The target is a DUF3301 domain-containing protein from unclassified Gammaproteobacteria.

Target sequence: MSGYELALLGGLALLVWYVWDGMRAKERARTAGRRACERADVQFLDDSVVRDKLRLRRASSGRVELCRNFAFEFTSDGERRYRGHVTLCGGQITDLYMEPYRVSSVESPWAGGG

Starting binder, the first baseline: PPPPSEARRLFLSIIARITRPVLAYILNDAEARRRYGGDDDDDVDEFAIRIALINLRLIEIILENDENQ

A model of the two together, with the target as the first chain:
């Protein structure tokens, strides 16, 4: 193989990996956000997942890894959208946040028992 | 010696055929991020876009030179 053929293959492989890794990260973030919403008894908005930020960081092992911050939205009563964030680094969830939200007129049975 | 020019054309055509939708995905994702109101200062996305454009441009140059030879 010539040098430019290797360069093209290398470039394509890197691009495919970058996109594929991003797709996997987005799916994991969507799943994590959905599970968090289920635990909080709020409705997750599937189409709301957007990659907010991407950054490189050095892992504790010294390797460089990609960190992706995903924003998602959810609703507690169907009227107001609230935001959450999921951060993935190296394929692992490192942070999950949900904005404080208003509980509708019906309290959860257990929280009300409190 | 390397294989005939047909094999090289097929190889380059396959690379271009894969690179174009990958670039389209990256650009579309960047558009969605900008529409959502996020910060579009993303050095890794810019690097990926440049790699894709360089790949496509290099393929065009190689194929043009091959036809002229």
């Amino acid at each position: 193989m010539s040098g430019y053929e290797l360069a093209l293959l290398g470039g394509l492989a890197l691009l495919v990996w970058y996109v594929w890794d991003g797709m996997r990260a987005k799916e994991r973030a969507r799943t994590a956000g959905r599970r968090a919403c289920e635990r909080a008894d709020v409705q997750f908005l599937d189409d709301s997942v957007v990659r907010d930020k991407l950054r490189l960081r050095r892992a504790s092992s010294g390797r460089v890894e990609l960190c992706r911050n995903f924003a998602f939205e959810f609703t507690s009563d169907g009227e107001r959208r609230y935001r959450g964030h999921v951060t993935l680094c190296g394929g692992q969830i490192t942070d999950l946040y949900m904005e404080p939200y208003r509980v509708s007129s019906v309290e959860s049975p257990w929280a009300g028992g409190g | 010696p390397p294989p005939p020019s047909e094999a090289r054309r097929l190889f380059l055509s396959i690379i271009a055929r894969i690179t174009r939708p990958v670039l389209a995905y990256i650009l579309n994702d960047a558009e969605a991020r900008r529409r959502y109101g996020g910060d579009d200062d993303d050095d890794v996305d810019e690097f990926a876009i440049r790699i894709a454009l360089i790949n496509l441009r290099l393929i065009e140059i190689i194929l043009e030179n091959d036809e002229n030879q």

Every structure described here, and every rise, fall or lack of change in binding, is a computational estimate rather than a measurement.

## A32S

Binder A32, in the first helix, only grazes target V50. Is A32S tolerated without loss of affinity?

No, predicted affinity falls. The serine makes no lasting target contact. Farther away, binder A52 loses target L15, and binder N55 loses its hydrogen bond to the target L8 backbone. Serine favors helices less than alanine does, which may unsettle the fit.

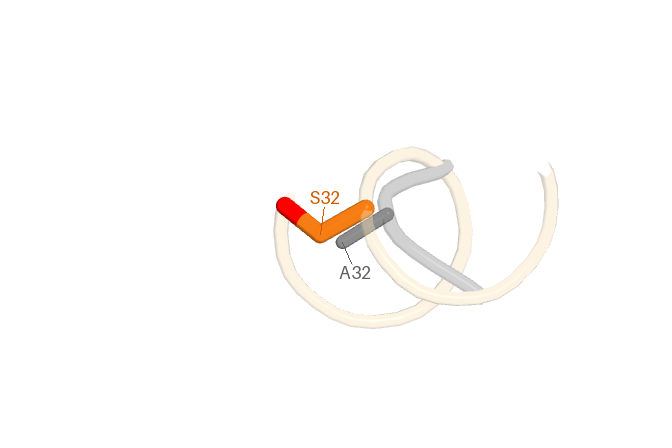
A32S has no target residue near enough to draw; close-ups show old side chains in gray, new ones in orange and target residues in blue. These views use one predicted model apiece and draw its polar contacts as dashes; the text counts only contacts that most of the models share.

## F11I and I26Q

In the binder's first helix, F11 rests against target M1, E5 and L9, and I26 against V19. Do F11I and I26Q together increase binding, decrease it or leave it unchanged?

Predicted binding decreases sharply, and the variant cannot be placed reliably on the target. Shrinking one hydrophobic side chain and making another polar could each weaken the packing.

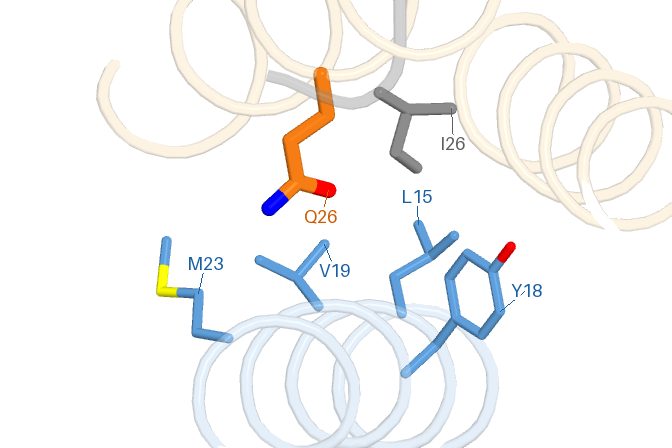
I26Q, overlaid on the baseline pose, with target L15, Y18, V19 and M23.

## I54R

Binder I54, in the second helix, has no regular contact with the target. Is I54R worth making?

Not for binding, as little change is expected. The arginine also stays clear of the target, which probably explains why a charge is accepted here.

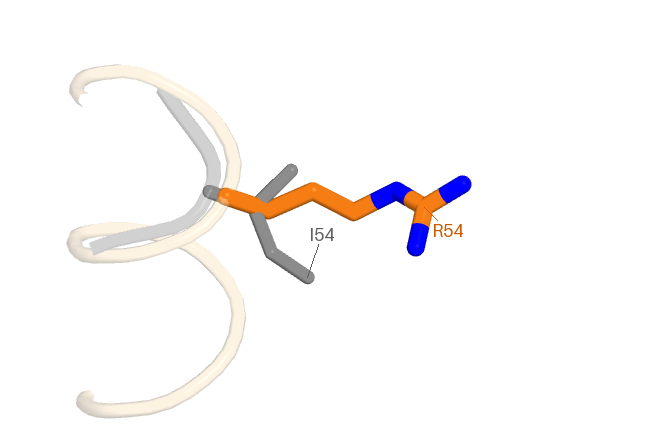
I54R, with no target residue near enough to draw.

## I18W, A52V and N55T

Binder I18 touches target L12, and binder A52 touches L15. Binder N55 lies against target L8 and hydrogen-bonds to its backbone. Does the binder bind better with I18W, A52V and N55T?

No, it is predicted to bind far worse, with no dependable pose. Tryptophan and valine may crowd the target helix, while threonine may be too short for the hydrogen bond. Their effects cannot be separated.

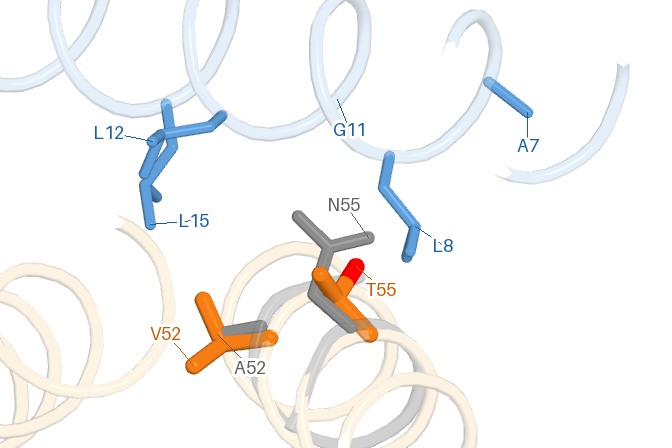
N55T and A52V with target A7, L8, G11, L12 and L15.

## D29I

Binder D29, in the first helix, just brushes target R51. Is D29I harmful or helpful to the complex?

Very harmful, by prediction, and the binder's placement becomes uncertain. So faint a contact hardly explains the drop, but an acid may suit this positively charged neighborhood better than a hydrophobic group does.

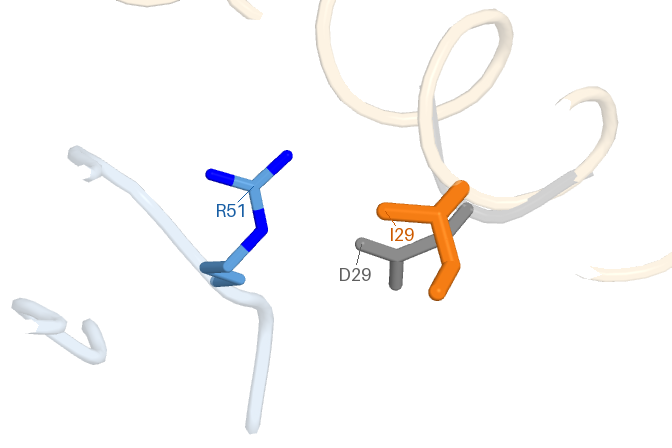
D29I with target R51.

## D42R, A52S and N55S

D42, in the binder's connecting loop, forms a salt bridge with target R51. Binder A52 meets target L15, and binder N55 hydrogen-bonds to the L8 backbone. Can the binder take D42R, A52S and N55S without losing affinity?

No, affinity is predicted to drop, and no trustworthy pose emerges. Arginine could repel R51, and the serines could weaken the hold on L15 and L8. Any of these may contribute.

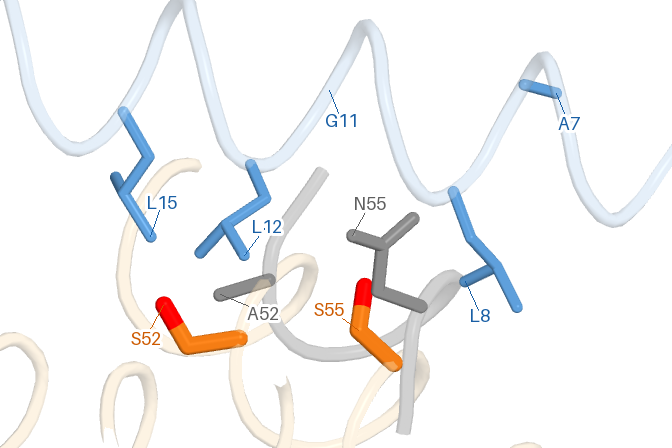
N55S and A52S with target A7, L8, G11, L12 and L15.

## A48F

Binder A48, in the second helix, sits against target Y18. Does A48F raise binding, lower it or leave it alone?

Computed binding is essentially unchanged. The phenylalanine keeps Y18 and also reaches target L14 and L15. There appears to be room for a ring, but the extra contact brings no clear gain.

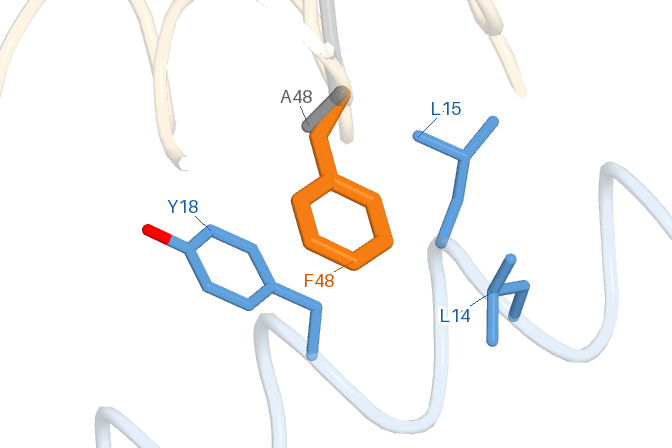
A48F with target L14, L15 and Y18.

## Y36H

Binder Y36, late in the first helix, leans on V50 in a target strand. Is Y36H worth it?

Not for binding, which is predicted to stay about level. Histidine still reaches V50, suggesting that a smaller, more polar ring serves as well.

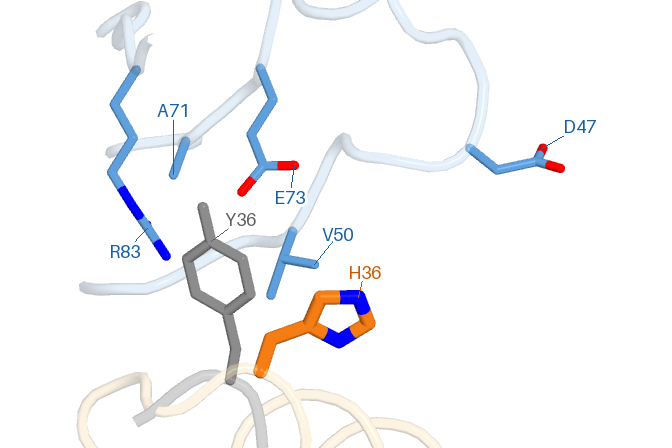
Y36H with target D47, V50, A71, E73 and R83.

## Y36N and V44A

Binder Y36 contacts target V50, while binder V44, early in the second helix, contacts Y18 and L54. Is binding better with Y36N and V44A?

No, it is modelled as about the same. Both smaller side chains keep their partners, so neither position seems to need bulk, although opposing effects could cancel.

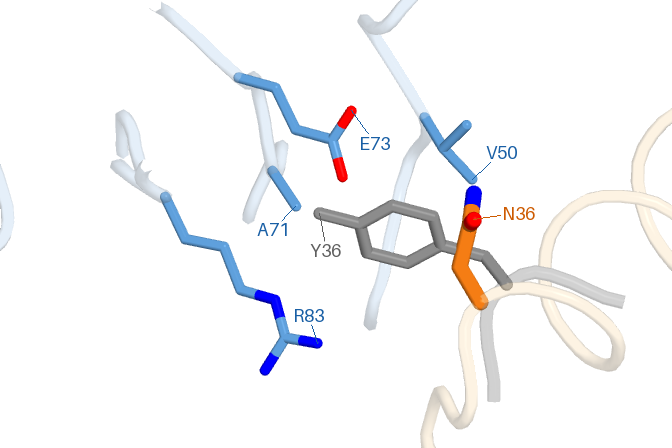
Y36N with target V50, A71, E73 and R83.

## R33K and A48Q

Binder R33 lies along target R51 and D52, despite sharing the charge of R51. Binder A48 touches target Y18. Do R33K and A48Q harm or help the complex?

They are predicted to harm it greatly, leaving the pose unresolved. Lysine keeps the charge but lacks arginine's flat tip. Since phenylalanine fits at 48, any trouble from glutamine more likely reflects polarity than size.

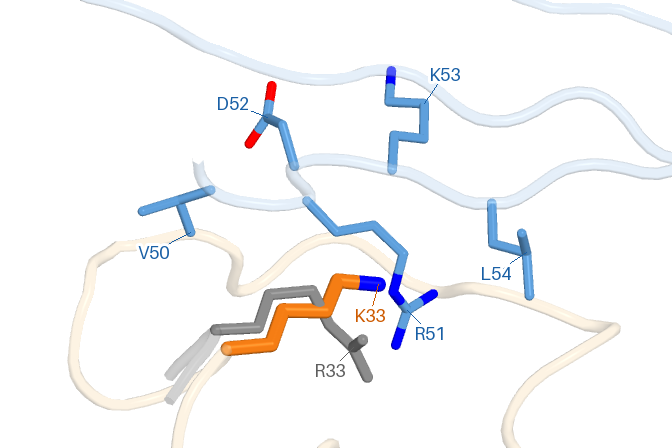
R33K with target V50, R51, D52, K53 and L54.

## I18V and R33E

Binder I18 meets target L12, and binder R33 sits beside R51 and D52. Are I18V and R33E tolerated without loss of affinity?

No, a large loss is predicted, with no convincing pose. Glutamate removes the like charge next to R51 but may create one next to D52. The shorter valine may also lose touch with L12, so the cause stays open.

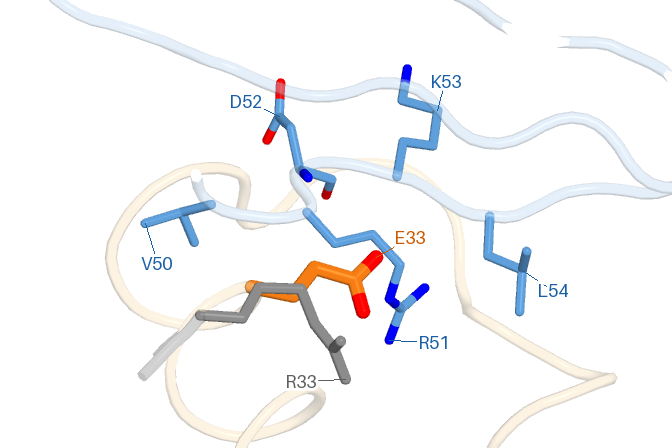
R33E with target V50, R51, D52, K53 and L54.

## D43A and I59V

In the binder's second helix, D43 has no lasting target contact and I59 touches target L8. Do D43A and I59V increase binding, decrease it or leave it unchanged?

Predicted binding increases greatly, and this variant becomes the baseline. A43 stays off the target and V59 keeps L8. Binder I15 now reaches target L8 too, while binder A52 loses L15.

These shifts do not readily explain so large a gain. Alanine may steady the helix by ending a run of aspartates sooner, or valine may let L8 settle in better, but neither edit is tested alone.

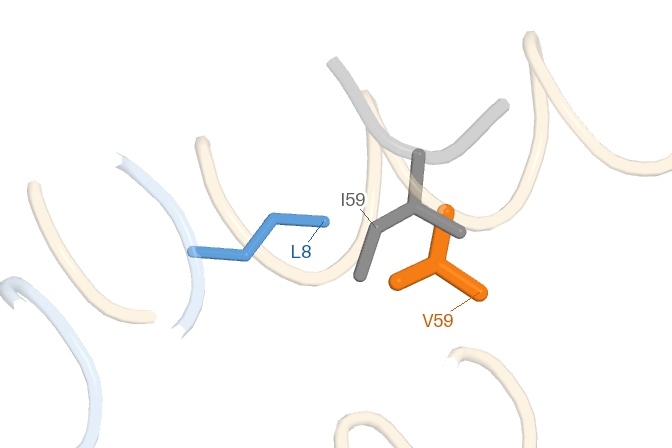
I59V with target L8.

## Y25I, R33E and Y36L

Binder Y25 covers target V19 and M23, and binder R33 adjoins R51 and D52. Binder Y36 now touches target V50, A71 and R83. Are Y25I, R33E and Y36L worth making?

Probably not: binding is predicted to fall steeply, and the pose is unreliable. Every variant replacing R33 has fared badly, which suggests that the arginine matters, though it is never changed alone. Losing the Y25 ring could also be costly.

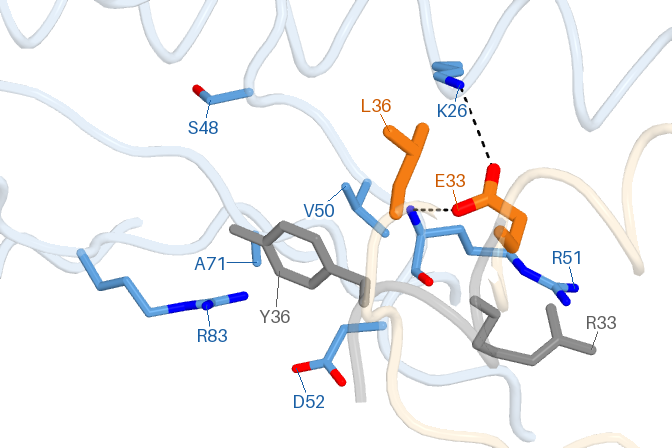
R33E and Y36L with target K26, S48, V50, R51, D52, A71 and R83.

## V22L

Binder V22, midway along the first helix, touches target L15. Does the binder bind better with V22L?

Yes, predicted binding improves, and V22L joins the baseline. Leucine keeps L15 and extends to target V16 and V19. Binder I26 also gains target Y18, and binder A52 regains L15. The longer side chain probably fills spare room along this hydrophobic face, and leucine suits a helix better than valine.

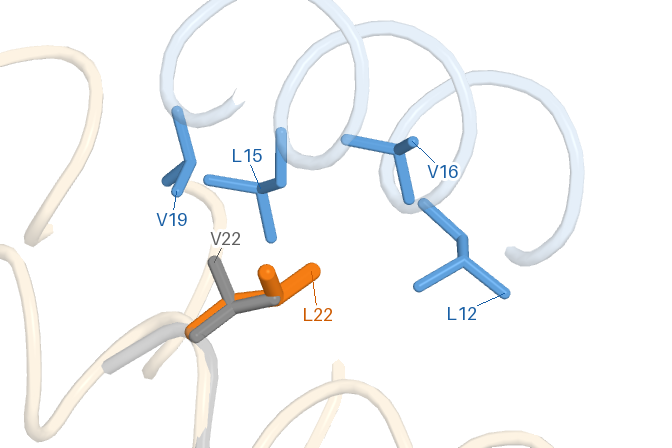
V22L with target L12, L15, V16 and V19.

## G38L

G38, in the binder's loop, makes only glancing contact with target D52. Is G38L harmful or helpful to the complex?

Harmful, according to the prediction. Leucine reaches target V50 and D52, but binder D39 now sits near the like-charged D52. That repulsion, or the loss of glycine's flexibility, may outweigh the added packing.

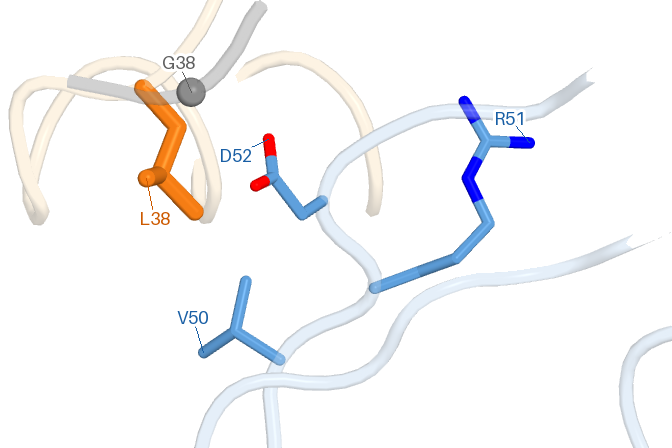
G38L with target V50, R51 and D52.

## P3S, V44A and I54R

Binder P3, near the N-terminus, and I54 make no regular target contact, while binder V44 touches target Y18 and L54. Are P3S, V44A and I54R tolerated without loss of affinity?

Yes, and predicted affinity even improves, so this variant becomes the baseline. A44 keeps both partners, while S3 and R54 stay off the target, leaving the gain unexplained by contacts. I54R alone and V44A with Y36N were neutral on the starting design, but that does not single out P3S, because the baseline has since changed.

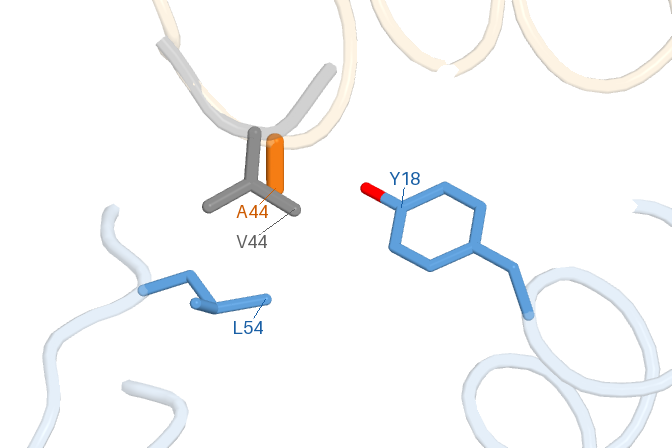
V44A with target Y18 and L54.

## What the target wants

The best design carries P3S, V22L, D43A, V44A, I54R and I59V. It is predicted to bind far better than the start, with a confidently modelled interface.

Final binder: PPSPSEARRLFLSIIARITRPLLAYILNDAEARRRYGGDDDDAADEFAIRIALRNLRLVEIILENDENQ

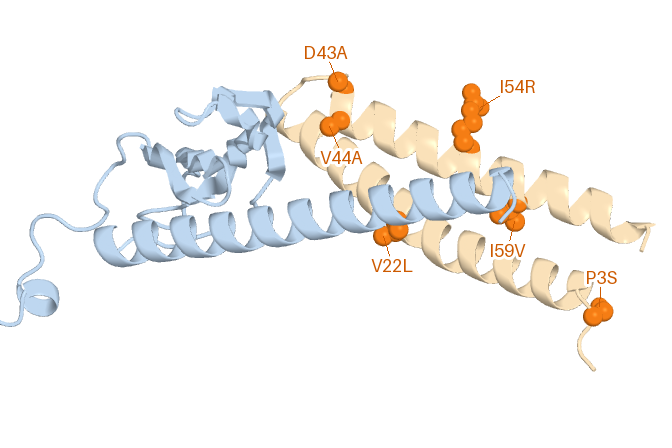
The final complex, with the target pale blue, the binder pale orange and side chains that differ from the start as orange spheres.

The predictions favor hydrophobic side chains along the target's helical stretch from Y4 to M23. The binder's first helix supplies F11, I15, I18, L22, Y25 and I26, and its second supplies I51, A52, L58, V59 and I62. Leucine at 22 has the clearest individual support. Binder N55 adds a hydrogen bond to the target L8 backbone and seems worth keeping.

The target's charged residues appear to want specific partners. In the final model, binder D42 and D45 form salt bridges with target R51, D45 hydrogen-bonds to target Y18, and binder D29 pairs with target K26. Arginine seems preferred at binder position 33, beside target R51 and D52, despite the nearby like charge.

Binder positions 36, 44 and 54 accept some variation, and 48 takes alanine or phenylalanine. The predictions argue against serine at 32, isoleucine at 29 and leucine in place of the loop's G38. Less certainly, since those edits come in groups, they discourage polar replacements at 26, 48 and 52 and charge reversals at 33 and 42.